# An antibody Fv against a Flavobacterium DUF4406 protein

The binder covered a surface of helices, loops and a short strand on a DUF4406 domain-containing protein from an unclassified Flavobacterium, where exposed leucines and aromatic rings lay among charged side chains. Nothing was tested at the bench, and all structures and binding effects are computational predictions.

Target sequence: MPSKVYIIGSTNDAMSLHTQQRFLKAQKQLELLNLKVFNPLNSFLLYRESKEKAVRCNLHGLLDSNAVYVLKDAMTSGMKDQAELILAMKMNLLIMHEF

Starting Fv: VH: EVQLVESGGGLVQPGGSLRLSCAASGFTFSSYNMSWVRQAPGKGLEWVSVIYRFGDTYYADSVKGRFTISRHNSKNTLYLQMNSLRAEDTAVYYCARLDGSPPVWGQGTTVTVSS VL: DIVMTQSPSFLSASVGDRVTITCRASQGINKYRLAWYQQKPGKAPKLLIYAADELQSGVPSRFSGSGSGTEFTLTISSLQPEDFATYYCQQEGSGSTLTFGQGTKLEIK

Binder residues are marked HC (heavy chain) or LC (light chain) and numbered sequentially along each chain, not by an antibody scheme. Unmarked residues belong to the target. Each variant was made from, and compared with, the best design so far, called the incumbent.

## The CDR contacts across both chains

HC Y32→E/HC Y58→W/LC Q27→N/LC Y32→D was predicted to impair binding severely. It could not be placed reliably, leaving its contacts unknown. Originally, HC Y32 lay against R48 and LC Y32 against R56, C57 and H60, broad contacts that small acids might struggle to reproduce.

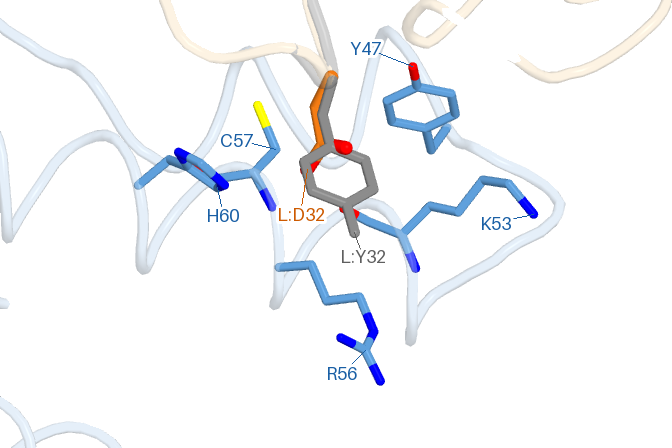
LC Y32→D near Y47, R56, C57 and H60, overlaid on the incumbent's pose, with the old side chain gray, the new one orange and target residues blue. Each close-up shows one of several predicted models, with close polar atoms joined by dashes; the text goes by what most predictions agree on, which may be fewer bonds.

HC F54→W/HC D99→L/HC S101→N/LC A51→V came out far behind in the prediction. Its position on the target was uncertain. HC F54 had covered L17, Q20 and Q21, and HC D99 had made a salt bridge with R48 that leucine cannot form.

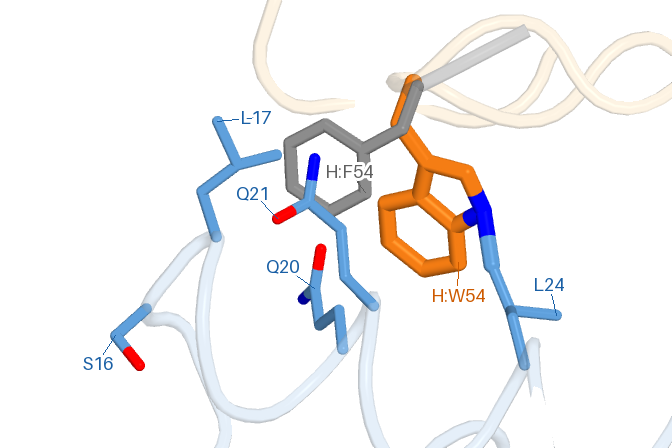
HC F54→W beside L17, Q20, Q21 and L24.

With HC F54→I/LC Y32→V/LC R33→W/LC S94→Q, predicted binding was much weaker. No dependable complex emerged. LC R33 had rested on F38 and C57 while hydrogen-bonding to S43, a combination that may need arginine's flexible stem and polar tip.

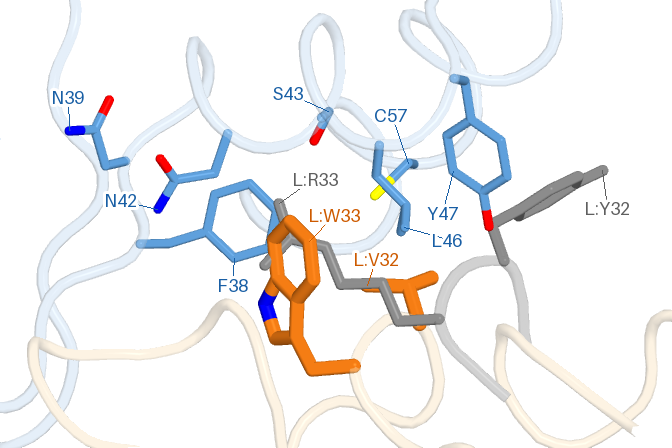
LC R33→W/LC Y32→V near F38, S43, Y47 and C57.

HC F54→W/HC D56→E/HC T57→L/LC Q27→Y was predicted to be tolerated, with about equal binding. The tryptophan contacted M15, S16, L17 and Q20, so a larger ring could fit here. HC E56 gained a salt bridge with K28 but left L24, while HC R53 came close to the like-charged R48. Gains and losses may have cancelled, and the incumbent stayed.

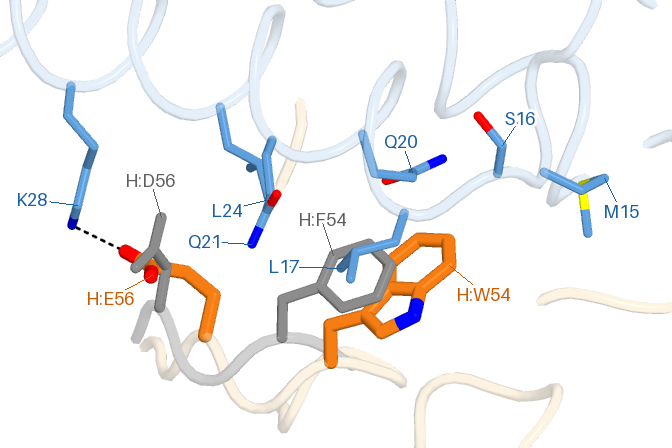
HC F54→W/HC D56→E with M15, L17, Q20, L24 and K28.

HC Y32→F/HC Y52→T/LC N30→T/LC K31→R was predicted to be highly damaging. The binding mode was unresolved. HC Y52 had hydrogen-bonded to N42, and LC N30 to the C57 backbone; the shorter threonines may have reached neither.

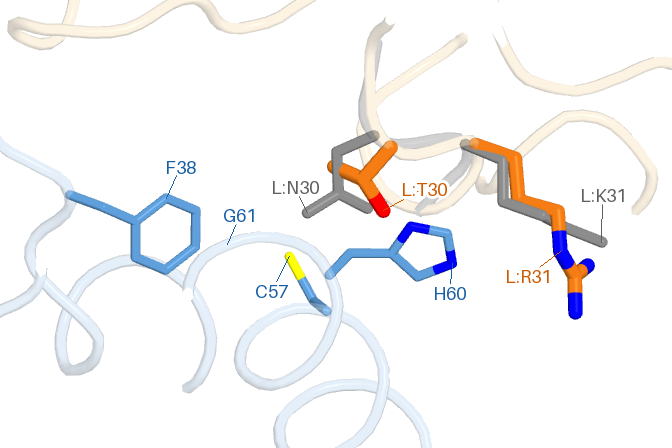
LC N30→T/LC K31→R near C57 and H60, overlaid on the incumbent's pose.

Predicted binding was far weaker for LC N30→D/LC Y50→F/LC S94→Q. No trustworthy placement was found. Aspartate lacks the amide hydrogens with which LC N30 probably bonded to C57, and would bring negative charge near D64. LC Y50 had lain against Y47 and K53.

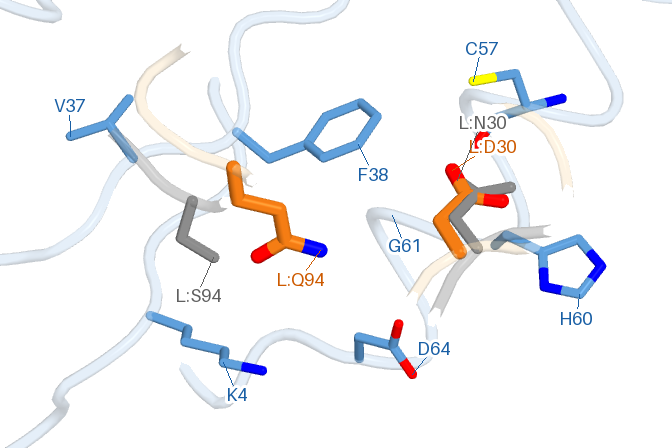
LC N30→D/LC S94→Q near V37, C57 and D64, overlaid on the incumbent's pose.

## The target's L45–E49 segment and its flanks

HC D56→I/HC D99→E/HC S101→K was predicted to improve binding. HC I56 kept the contacts with L24 and K28, offering the leucine a nonpolar partner. HC E99 preserved the R48 salt bridge. The backbone of HC K101 bonded to E49, which serine had only grazed, and HC G100 gained a backbone bond with L46. A closer grip on this segment may have outweighed the lost bond between HC Y52 and N42. All three mutations were carried forward.

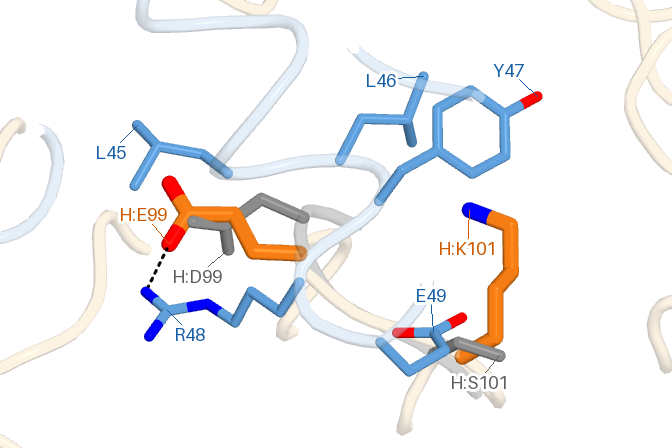
HC D99→E/HC S101→K along L45, L46, R48 and E49.

HC R53→Y/HC P103→I/LC Y32→M/LC Y50→R came out ahead in the prediction. HC Y53 retained the bond to the M15 backbone and also leaned on that residue. The flexible LC M32 contacted Y47, K53 and H60 as well as R56 and C57. LC R50, a framework residue, stayed against Y47, bonded to the L46 backbone and paired with E49, plausibly a better electrostatic match. HC I103 made no lasting contact. This variant became the incumbent.

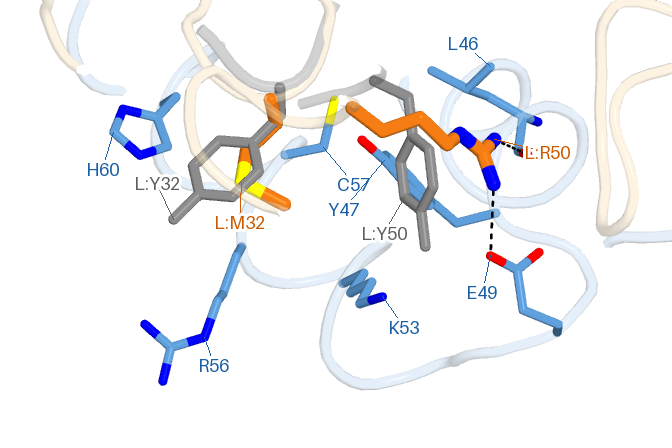
LC Y32→M/LC Y50→R among L46, Y47, E49, K53 and C57.

## The light-chain side of the interface

LC N30→A/LC R33→S/LC R50→H was predicted to impair binding sharply. Its orientation could not be established. All three side chains were shortened or stripped back, presumably sacrificing bonds to C57, S43 and E49.

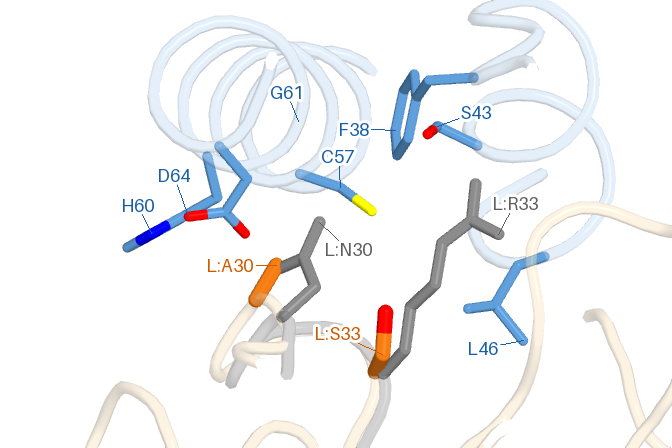
LC N30→A/LC R33→S near F38, S43 and C57, overlaid on the incumbent's pose.

With HC T57→Y/LC Q27→G/LC S94→A/LC G95→S, predicted binding was stronger. LC S95 supplied a hydroxyl and hydrogen-bonded to the target's Q27, which glycine had merely brushed, and LC E92 settled against L46. LC A94 remained marginal at V37, and the other two positions had no persistent contact. The new contacts offer a possible explanation, though no mutation was isolated. All four were kept.

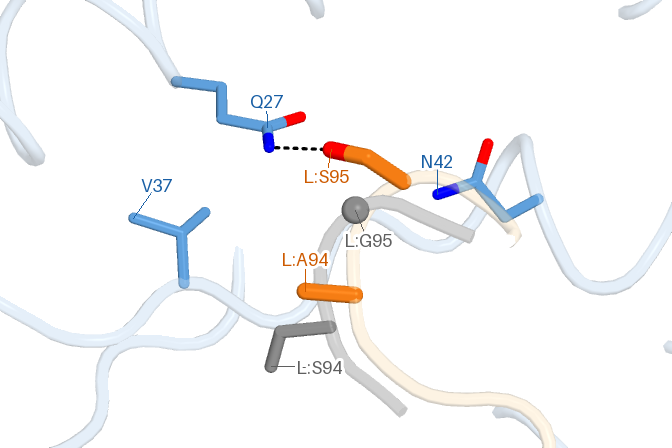
LC G95→S/LC S94→A with Q27, V37 and N42.

HC Y32→F/HC Y53→N/HC K101→R/LC N30→V fell far behind in the prediction. The Fv shifted on the target. LC V30 traded the C57 bond for contacts with F38, H60 and D64. HC N53 lost M15 and L45, HC R101 moved from E49 to L46, and HC F32 scarcely reached R48.

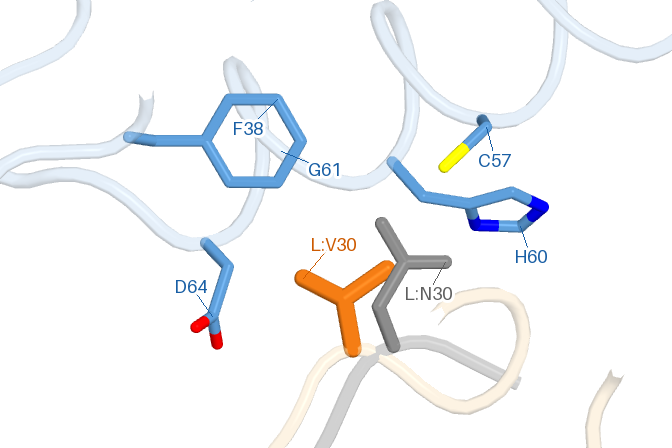
LC N30→V among F38, C57, H60 and D64.

HC K101→G/LC N30→D/LC R50→Y/LC S95→Y was predicted to be very damaging. The complex was too uncertain to interpret. Both basic side chains contacting E49 were removed, and a bulky ring replaced the serine bonded to Q27.

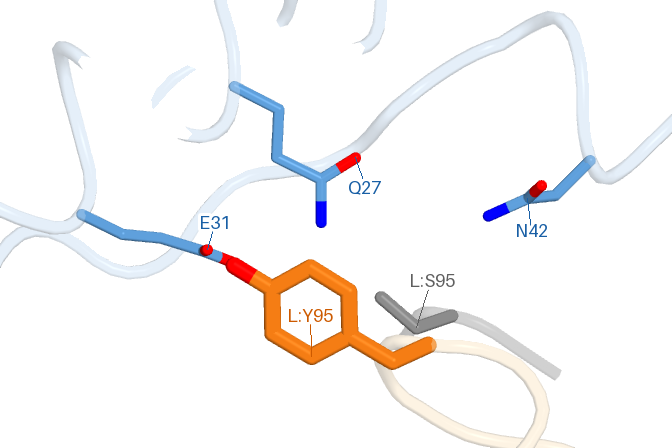
LC S95→Y near Q27, E31 and N42, overlaid on the incumbent's pose.

## The aromatic and charged contacts around the central segment

For HC Y32→W/HC Y53→F/LC K31→R/LC M32→I, predicted binding was much weaker. HC F53, lacking the hydroxyl, lost the bond to M15 while staying against L45. The other three residues kept their partners, so the contacts hardly explain so large a drop.

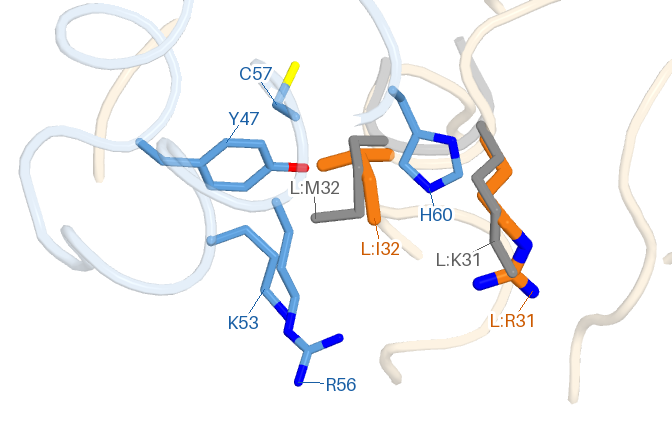
LC M32→I/LC K31→R beside Y47, K53, R56, C57 and H60.

HC I56→V/LC R33→G/LC A51→P/LC S95→T was predicted to impair binding greatly. Glycine gave up the contacts of LC R33 with F38, C57 and S43. LC T95 no longer bonded to Q27, and LC R50 lost its E49 salt bridge. HC V56 still met L24, suggesting that the damage lay mainly in the light chain.

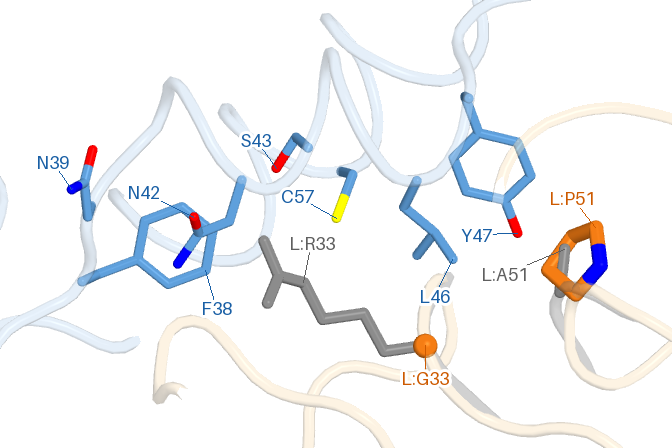
LC R33→G/LC A51→P near F38, S43, Y47 and C57.

HC E99→L/LC N30→D/LC M32→Y/LC E92→A came out a long way behind in the prediction. HC L99 lost the R48 salt bridge and only skimmed L45 and L46, despite being hydrophobic. LC D30 touched H60 without bonding to C57, LC Y32 missed K53, and LC A92 left L46.

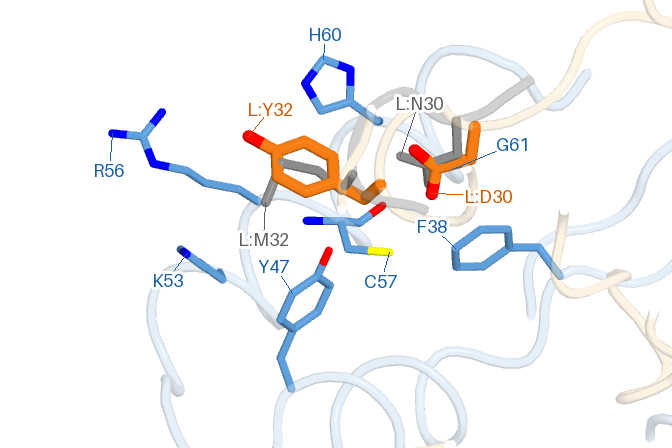
LC M32→Y/LC N30→D with Y47, K53, C57 and H60.

Predicted binding dropped steeply with HC Y53→F/HC E99→L/LC M32→D/LC R33→M. The M15 bond and R48 salt bridge again disappeared. LC D32 kept only Y47 and C57, and LC M33 lay against L46 instead of F38, C57 and S43. Added nonpolar contacts apparently could not replace the polar ones.

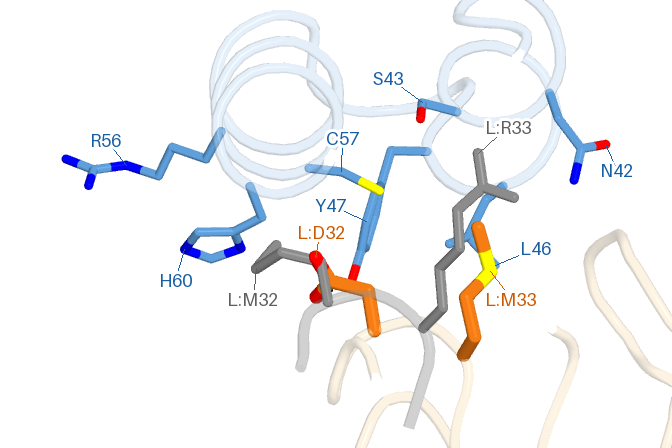
LC M32→D/LC R33→M near S43, L46, Y47 and C57.

HC Y32→W/HC Y53→M/HC F54→R/HC I56→V was predicted to impair binding. HC M53 contacted M15 and L45 without a hydrogen bond, but HC R54 took up bonding to the M15 backbone while touching L17 and L24. That substitute may have limited the loss. The incumbent was retained.

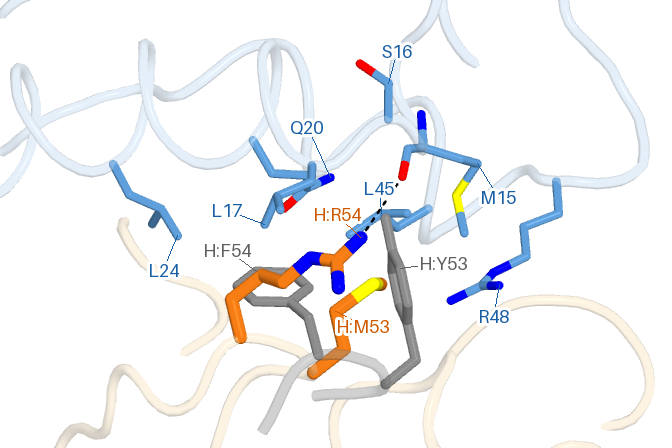
HC Y53→M/HC F54→R with M15, L17, L24 and L45.

## The whole interface

The best design combined HC R53→Y/HC D56→I/HC T57→Y/HC D99→E/HC S101→K/HC P103→I with LC Q27→G/LC Y32→M/LC Y50→R/LC S94→A/LC G95→S. Its predicted binding was far stronger than at the start, and its interface was modelled with confidence.

Final Fv: VH: EVQLVESGGGLVQPGGSLRLSCAASGFTFSSYNMSWVRQAPGKGLEWVSVIYYFGIYYYADSVKGRFTISRHNSKNTLYLQMNSLRAEDTAVYYCARLEGKPIVWGQGTTVTVSS VL: DIVMTQSPSFLSASVGDRVTITCRASGGINKMRLAWYQQKPGKAPKLLIRAADELQSGVPSRFSGSGSGTEFTLTISSLQPEDFATYYCQQEGASSTLTFGQGTKLEIK

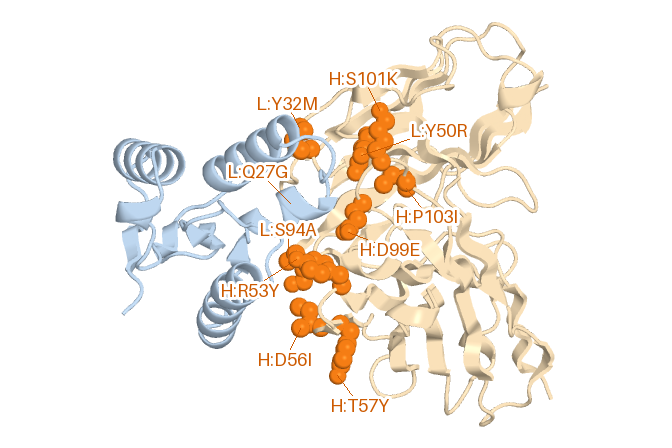
The final complex, with the target pale blue, the binder pale orange and side chains that differ from the start as orange spheres.

Because mutations always came in groups, preferences at single positions remain inferences. The predictions favor charge matching along the target's L45–E49 segment: an acid at HC 99 for R48, and basic side chains at LC 50 and HC 101 beside E49, with HC G100 bonding to the L46 backbone. They favor tyrosine at HC 32 against R48 and at HC 53 for M15 and L45, with nonpolar HC F54 and HC I56 over L17 and L24.

On the light chain, they favor asparagine at LC 30 for the C57 backbone, flexible methionine at LC 32 between Y47 and H60, arginine at LC 33 for F38 and S43, and a small hydroxyl at LC 95 for Q27. Changes to avoid are any of the tried replacements of LC N30 or LC R33, leucine at HC 99, aspartate at LC 32 and phenylalanine at HC 53, since every variant carrying one was predicted to bind far more weakly.